# Mutating a nanobody against the B5 domain of phenylalanine–tRNA ligase

Target sequence: PKVTEVRLRRSRLDRVIGHHIEDEKVTDILTRLGFNVKVENDSWSADVPSYRFDVRIEEDLIEEVARVYGYNSIPN

Starting nanobody (VHH): QLQLVESGGGLVQAGGSLRLSCTASGSSWRMGWFRQGPGKEREFVAVIKGLTGRTYYVDSVKGRFTISRDNAKNTLYLQMNSLKSEDTAVYYCAAEGSTFTGFDYWGKGTRVTVSS

Predicted structure:
């Protein structure tokens, strides 16, 4: 079985969410969702668990952070 | 508690089409379809994301099945075309809870039988 690795850039996350979330909070969210997370200079690298068929690209990680961090507080 | 009710299952000949519906009692960030064939484990079929609307499918149904949702009606659909006997299963609607777990809410299922 292949491990899916998805990279999440801080600048892209900030732009989509509309404000800055502390690095430690983003790392905590992703880790608690079951991702194996490595923190890099300008991004996170996440190994996606095999049961997450719906996480394949950066935008998918952004949606997970948005959902957990700001449930109902982020307009479409 | 979010409630999910599936409909649209039935008997269909191979090569035919069916459209499944799932009515939810409220909204959810993502919803999906799973299925369980005779003597098999429940497997992922398709999911649609709440924020982006992105869709993902298991490889065996790509190009044949289409997931969609009508947020105004809280209704999830699965259009199934070019059905094969291997698609015979109970199809379950599922919705994600608000937490760090996977799909927490499940319907009771609707039976699809594809005859050859």
């Amino acid at each position: 079985p292949k491990v899916t690795e998805v990279r999440l850039r801080r600048s892209r996350l900030d732009r989509v969410i509309g404000h800055h979330i502390e690095d430690e909070k983003v790392t905590d969210i992703l880790t608690r969702l079951g991702f194996n997370v490595k923190v890099e200079n300008d991004s996170w690298s996440a190994d996606v668990p095999s049961y997450r068929f719906d996480v394949r690209i950066e935008e998918d990680l952004i949606e997970e952070v948005a959902r957990v961090y700001g449930y109902n507080s982020i307009p479409n | 508690q979010l409630q999910l009710v599936e409909s649209g299952g039935g008997l269909v000949q191979a090569g035919g089409s069916l459209r499944l519906s799932c009515t939810a009692s409220g909204s959810s960030w993502r919803m999906g379809w799973f299925r369980q064939g005779p003597g098999k484990e429940r497997e992922f079929v398709a999911v649609i994301k709440g924020l982006t609307g992105r869709t993902y499918y298991v490889d065996s149904v790509k190009g044949r099945f289409t997931i969609s949702r009508d947020n105004a009606k809280n209704t999830l659909y699965l259009q199934m075309n070019s059905l094969k006997s291997e698609d015979t299963a109970v199809y379950y609607c599922a919705a994600e809870g608000s937490t760090f777990t996977g799909f927490d809410y499940w319907g009771k299922g609707t039976r699809v039988t594809v005859s050859s």

The target was the B5 domain of the phenylalanine–tRNA ligase beta subunit from Pseudoalteromonas translucida. The site combined a loop, Tyr51 to Ile57, with neighbouring helices. It offered an acidic cluster (Asp54, Asp60, Glu63, Glu64), the basic Arg67, and a largely nonpolar patch (Ile29, Leu33, Val68 and the aliphatic part of Arg32).

All structures and binding effects described here were computed rather than measured, and remain predictions. Residues are numbered sequentially along each chain, not by an antibody scheme.

## Round 1: phenylalanine 100 to tyrosine

Changing binder phenylalanine 100 to tyrosine left the design level with the start in silico. Both rings lay against target Arg32, Leu33 and Val68, and tyrosine also reached Ile29. The patch appeared to tolerate the hydroxyl without rewarding it, and the mutation was not kept.

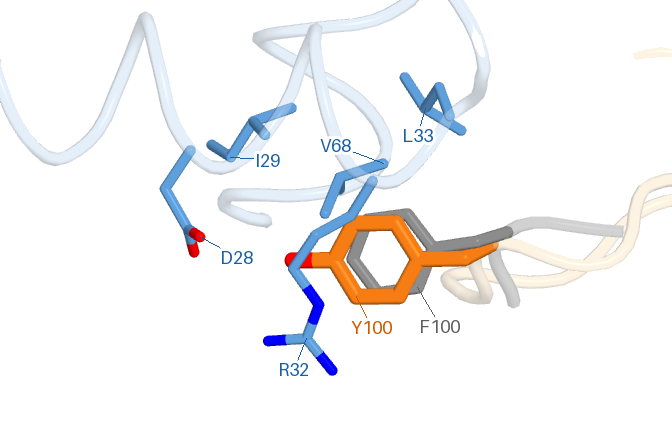
Binder phenylalanine 100 (old side chain, gray) to tyrosine (new, orange), with target Ile29, Arg32, Leu33 and Val68 in blue. Only one of the repeated predictions is pictured each time, with dashes for its possible hydrogen bonds; some don't hold up in repeat predictions, and the text doesn't count them.

## Round 2: lysine 49 to serine, glutamate 96 to arginine, phenylalanine 103 to aspartate

Together, lysine 49 to serine, glutamate 96 to arginine and phenylalanine 103 to aspartate underperformed the start in silico. Binder Lys49 and Glu96 had formed salt bridges with target Asp60 and Arg67 respectively, while binder Phe103 had no stable contact. The variant could not be placed reliably and was dropped. Losing both charge pairs was a plausible cause, although no mutation was isolated.

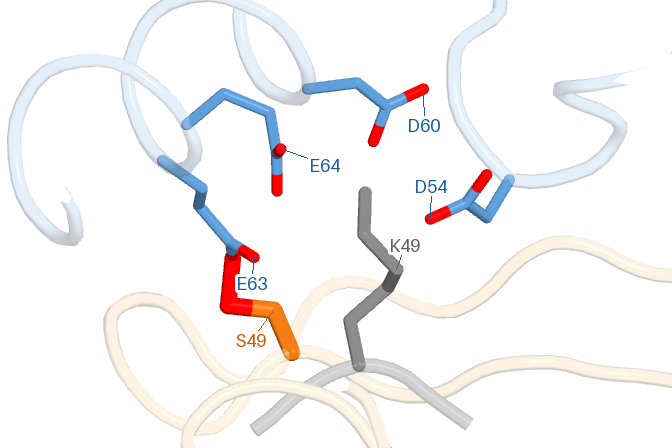
Binder lysine 49 to serine, with target Asp54, Asp60, Glu63 and Glu64.

## Round 3: lysine 49 to tyrosine

On its own, lysine 49 to tyrosine underperformed the start in silico. Besides pairing with target Asp60, the lysine had hydrogen-bonded to the Asp54 backbone and rested against Asp54 and Glu63. Tyrosine gave no dependable binding geometry, suggesting that a bulky neutral ring could not replace a flexible cation among these carboxylates. Lysine was retained.

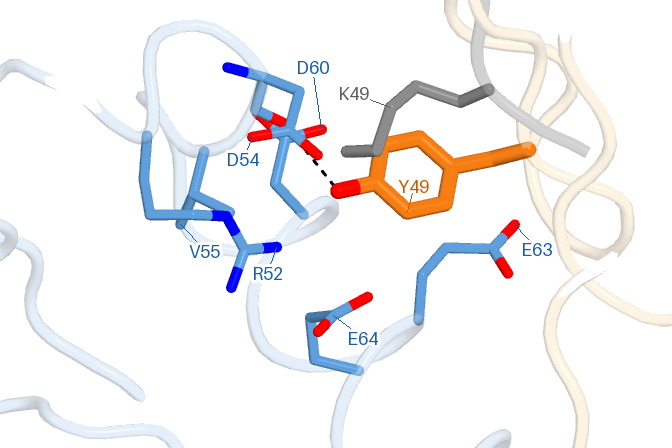
Binder lysine 49 to tyrosine, with target Asp54, Asp60 and Glu63.

## Round 4: glycine 102 to aspartate

The glycine 102 to aspartate variant roughly matched the start in silico. Glycine had made no consistent contact, and aspartate only grazed target Tyr51. Binder Phe100 gained a backbone hydrogen bond to target Arg67 without evident benefit, and the mutation was set aside.

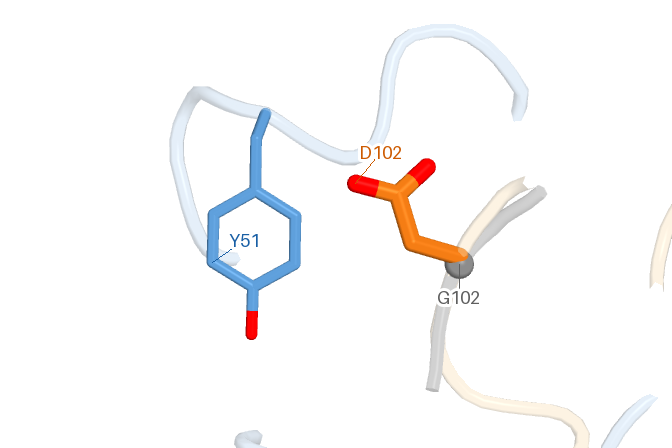
Binder glycine 102 to aspartate, with target Tyr51.

## Round 5: threonine 99 to leucine

With threonine 99 changed to leucine, the nanobody outperformed the start in silico. Threonine had made a backbone hydrogen bond to target Arg67, whereas leucine settled against Val68. Covering that nonpolar side chain may have outweighed losing both the hydrogen bond and the contact of binder Arg54 with target Ile57. This variant became the best design so far.

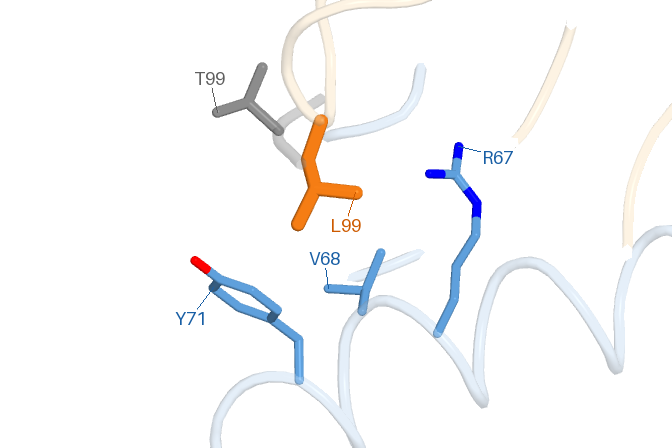
Binder threonine 99 to leucine, with target Arg67, Val68 and Tyr71.

## Round 6: phenylalanine 100 to tyrosine

Added to the Leu99 design, phenylalanine 100 to tyrosine made no appreciable difference in silico. The ring still met target Arg32, Leu33 and Val68, while binder Leu99 exchanged its contact with target Val68 for a backbone hydrogen bond to Arg67. The two aromatics again seemed interchangeable, and phenylalanine stayed.

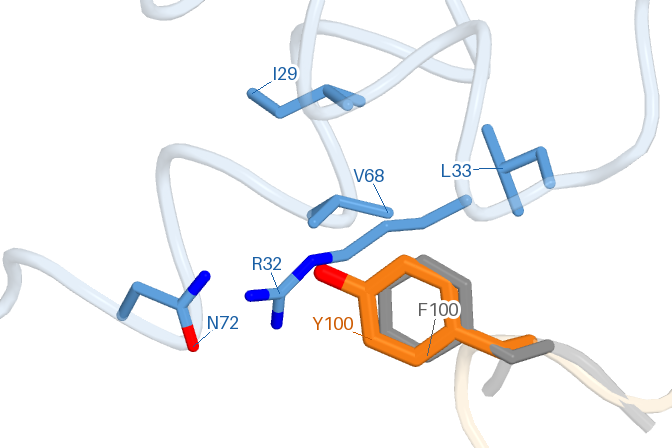
Binder phenylalanine 100 to tyrosine, with target Ile29, Arg32, Leu33 and Val68.

## Round 7: valine 47 to phenylalanine, tyrosine 56 to threonine, glutamate 96 to glutamine

Combining valine 47 to phenylalanine, tyrosine 56 to threonine and glutamate 96 to glutamine gave a variant that greatly underperformed the best design so far in silico. Binder Val47 had touched target Asp54, and binder Tyr56 had covered target Asp54, Arg56 and Asp60, hydrogen-bonding to the last. Binder Glu96 had paired with target Arg67. No reliable complex emerged, and the set was discarded. Crowding at position 47, the lost ring or the lost charge could each have contributed.

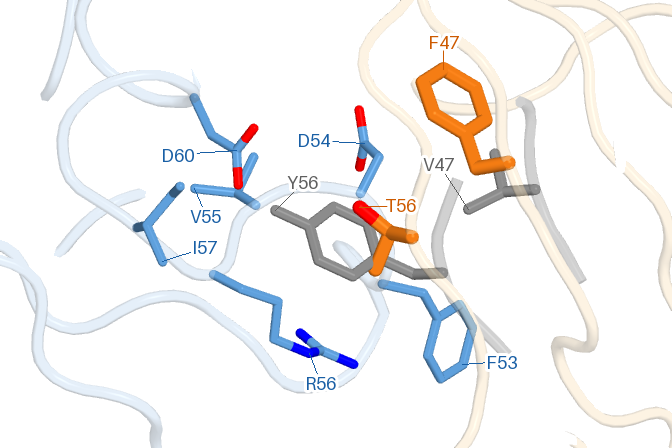
Binder tyrosine 56 to threonine and valine 47 to phenylalanine, with target Phe53, Asp54, Arg56 and Asp60.

## Round 8: glycine 97 to aspartate, serine 98 to glycine, leucine 99 to phenylalanine

In silico, glycine 97 to aspartate, serine 98 to glycine and leucine 99 to phenylalanine jointly underperformed the best design so far. Binder Asp97 found no stable partner, and Gly98 only brushed target Arg67. Binder Phe99 gave up target Val68 for Tyr71 and a backbone hydrogen bond to Arg67, while target Glu63 switched its salt bridge from binder Arg54 to Lys49. The lost Val68 contact or altered loop flexibility might have been responsible. None of the three was kept.

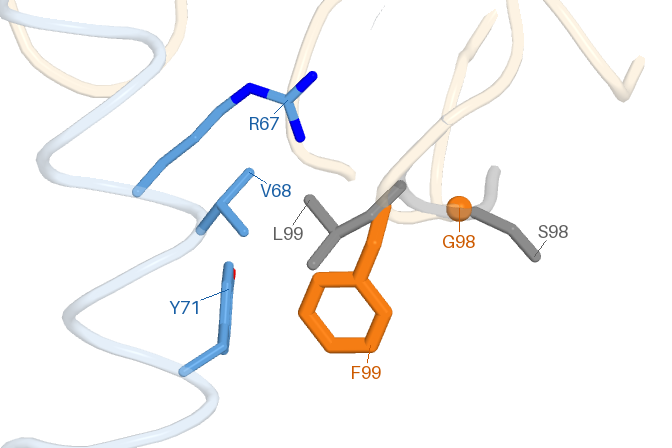
Binder leucine 99 to phenylalanine and serine 98 to glycine, with target Arg67, Val68 and Tyr71.

## Round 9: lysine 49 to tyrosine

Lysine 49 to tyrosine underperformed the Leu99 design by a wide margin in silico. Here the lysine, although near the like-charged target Arg52, had formed salt bridges with both Asp54 and Asp60. The variant lacked a convincing pose and was rejected, again pointing to a need for positive charge at this position.

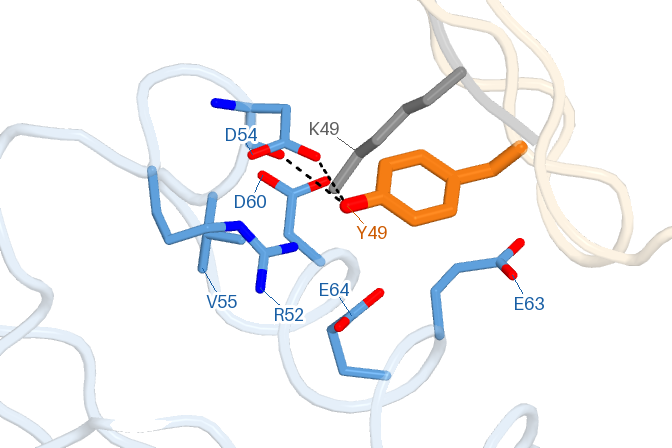
Binder lysine 49 to tyrosine, with target Arg52, Asp54 and Asp60.

## Round 10: tryptophan 29 to phenylalanine, arginine 30 to histidine, tyrosine 56 to histidine

A variant carrying tryptophan 29 to phenylalanine, arginine 30 to histidine and tyrosine 56 to histidine severely underperformed the best design so far in silico. Binder Trp29 had lain against target Arg67, binder Arg30 had paired with target Asp54, and binder Tyr56 had hydrogen-bonded to target Asp60. All three replacements were smaller, and histidine is mostly neutral, so reach and charge may both have suffered. Its placement was uncertain, and it was not pursued.

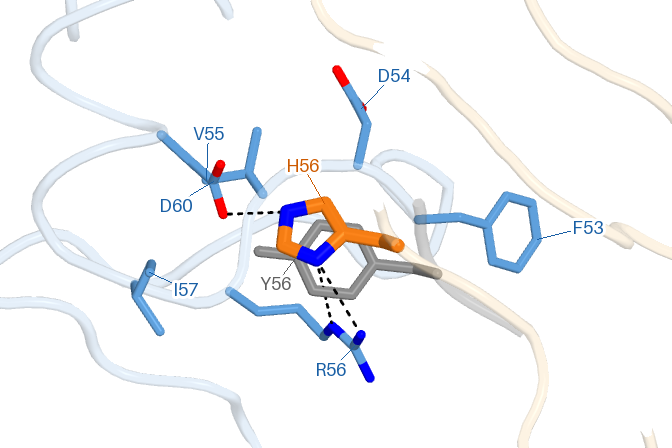
Binder tyrosine 56 to histidine, with target Asp54, Arg56 and Asp60.

## Round 11: lysine 49 to tyrosine, leucine 99 to phenylalanine, phenylalanine 103 to tyrosine

Introduced together, lysine 49 to tyrosine, leucine 99 to phenylalanine and phenylalanine 103 to tyrosine heavily underperformed the best design so far in silico. No trustworthy pose was obtained, and all three were dropped. Losing the lysine's salt bridges to target Asp54 and Asp60 could have sufficed, as in round 9, so little could be inferred about the other two mutations.

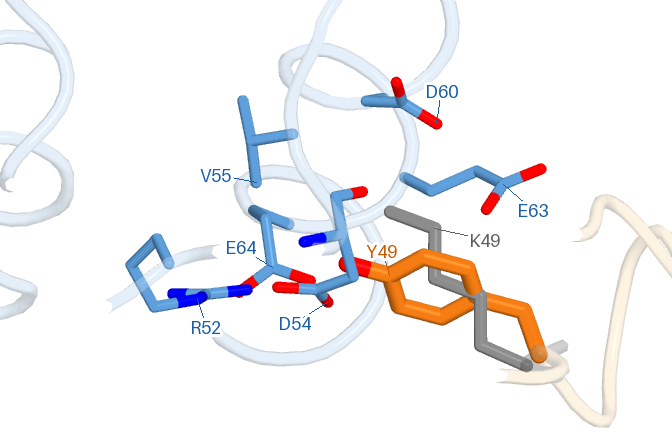
Binder lysine 49 to tyrosine, with the variant overlaid on the earlier design's pose beside target Asp54, Asp60 and Glu63.

## Round 12: phenylalanine 100 to isoleucine

When phenylalanine 100 was changed to isoleucine, the nanobody underperformed the best design so far in silico. Isoleucine still touched target Arg32, Leu33 and Val68, and added a backbone hydrogen bond to Arg67. However, binder Lys49 and Arg54 lost their respective salt bridges to target Asp54 and Glu63, and binder Leu99 left target Val68. The shorter, branched side chain may have shifted the whole interface, and the ring was retained.

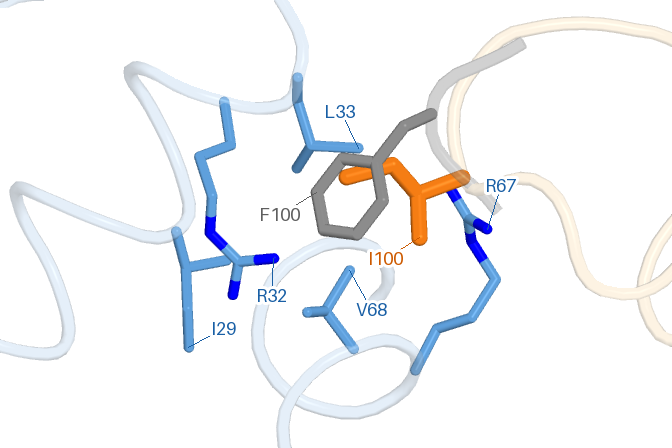
Binder phenylalanine 100 to isoleucine, with target Arg32, Leu33, Arg67 and Val68.

## Round 13: arginine 54 to asparagine

Relative to the best design so far, binder arginine 54 to asparagine underperformed in silico. Arginine had formed salt bridges with target Asp60 and Glu63, whereas the short, neutral asparagine scarcely reached Ile57, Glu59 and Asp60. New backbone hydrogen bonds from binder Gly50 and Leu51 to target Glu63 apparently did not compensate, and arginine stayed.

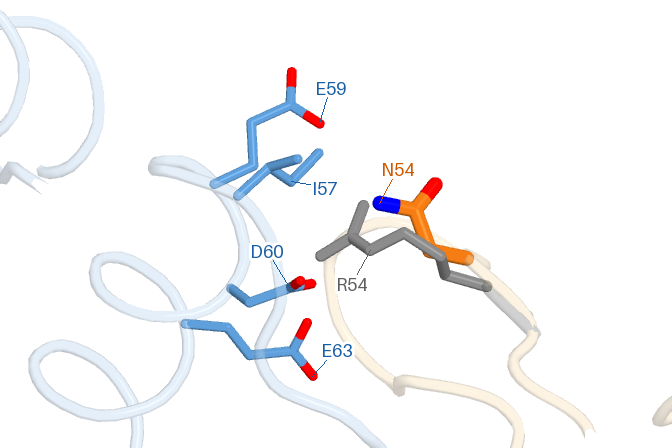
Binder arginine 54 to asparagine, with target Ile57, Glu59, Asp60 and Glu63.

## Round 14: glycine 102 to aspartate

Glycine 102 to aspartate outperformed the Leu99 design in silico and was carried forward. Where glycine had lacked a stable partner, aspartate sat against target Tyr51, and binder Thr52 gained a hydrogen bond to target Glu63. The same mutation had been neutral in round 4, so binder Leu99 may have positioned the loop to make this fuller contact possible.

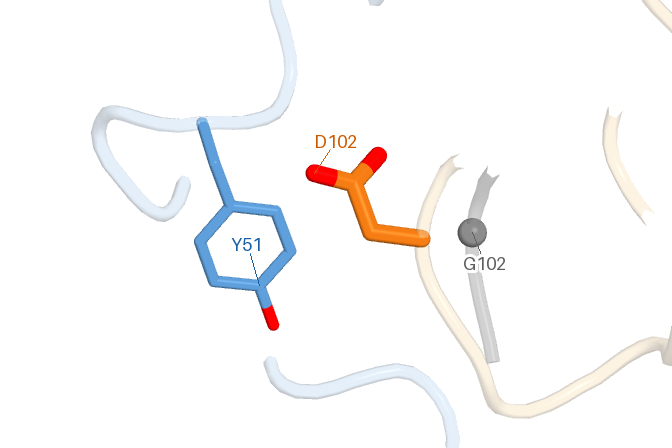
Binder glycine 102 to aspartate, with target Tyr51.

## Round 15: threonine 52 to histidine

Mutating binder threonine 52 to histidine yielded a variant that outperformed the best design so far in silico and replaced it. Threonine had hydrogen-bonded to target Glu63, while histidine made only glancing contact with Glu59 and Glu63. The contacts did not explain the gain.

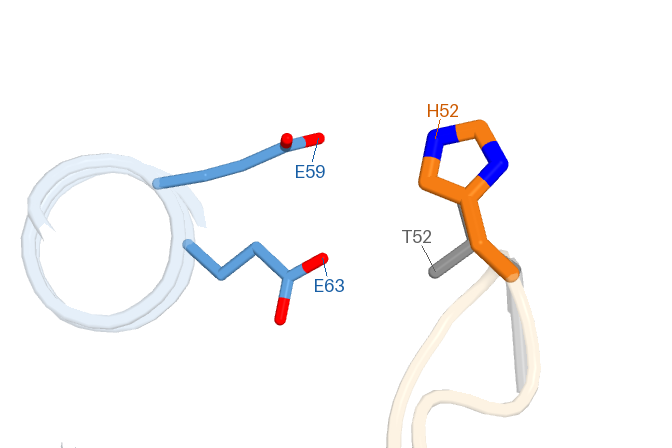
Binder threonine 52 to histidine, with target Glu59 and Glu63.

## Round 16: arginine 30 to lysine, glutamate 96 to leucine, phenylalanine 100 to tyrosine

As a set, arginine 30 to lysine, glutamate 96 to leucine and phenylalanine 100 to tyrosine outperformed the best design so far in silico and were kept. Binder Lys30 preserved the salt bridge to target Asp54 and stayed near Arg52, but no longer approached Arg67, possibly easing repulsion. Binder Leu96 lay along target Arg67 in place of a salt bridge, and binder Tyr100 kept the phenylalanine's contacts. Elsewhere, binder Arg54 gained a hydrogen bond to the target Glu59 backbone. No single mutation could be credited, although the tyrosine alone had twice been neutral.

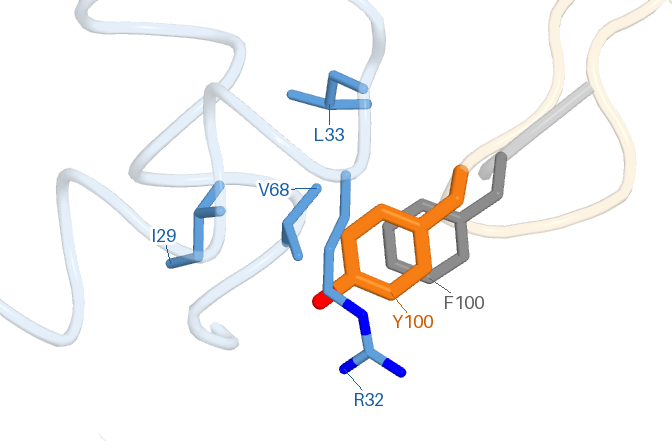
Binder phenylalanine 100 to tyrosine, with target Ile29, Arg32, Leu33 and Val68.

## The final design and what the predictions favored

The round 16 design was the best overall and far outperformed the start in silico. Its new residues were Lys30, His52, Leu96, Leu99, Tyr100 and Asp102.

Final sequence: QLQLVESGGGLVQAGGSLRLSCTASGSSWKMGWFRQGPGKEREFVAVIKGLHGRTYYVDSVKGRFTISRDNAKNTLYLQMNSLKSEDTAVYYCAALGSLYTDFDYWGKGTRVTVSS

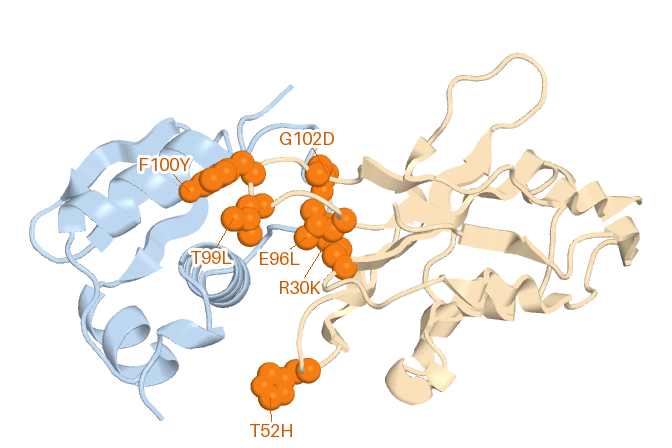
The final complex, with the target pale blue, the binder pale orange and side chains that differ from the start as orange spheres.

In this confidently modelled interface, long cationic side chains at binder positions 30, 49 and 54 faced target Asp54, Asp60 and Glu63. The predictions favored keeping these charges, along with binder Tyr56 and its hydrogen bond to target Asp60. Binder Phe44 and Val47 supplied nonpolar contacts with the target loop.

They also favored an aromatic ring at binder position 100, over target Arg32, Leu33 and Val68, and leucine at binder position 99. Target Arg67 accepted nonpolar contact from binder Trp29 and Leu96 without a salt bridge. Binder Asp102 helped once Leu99 was present, and His52 helped for unclear reasons.

The predictions argued against tyrosine at binder position 49, asparagine at 54 and isoleucine at 100. Smaller residues at 56 and phenylalanine at 99 also looked unfavorable, but were tested only alongside other mutations.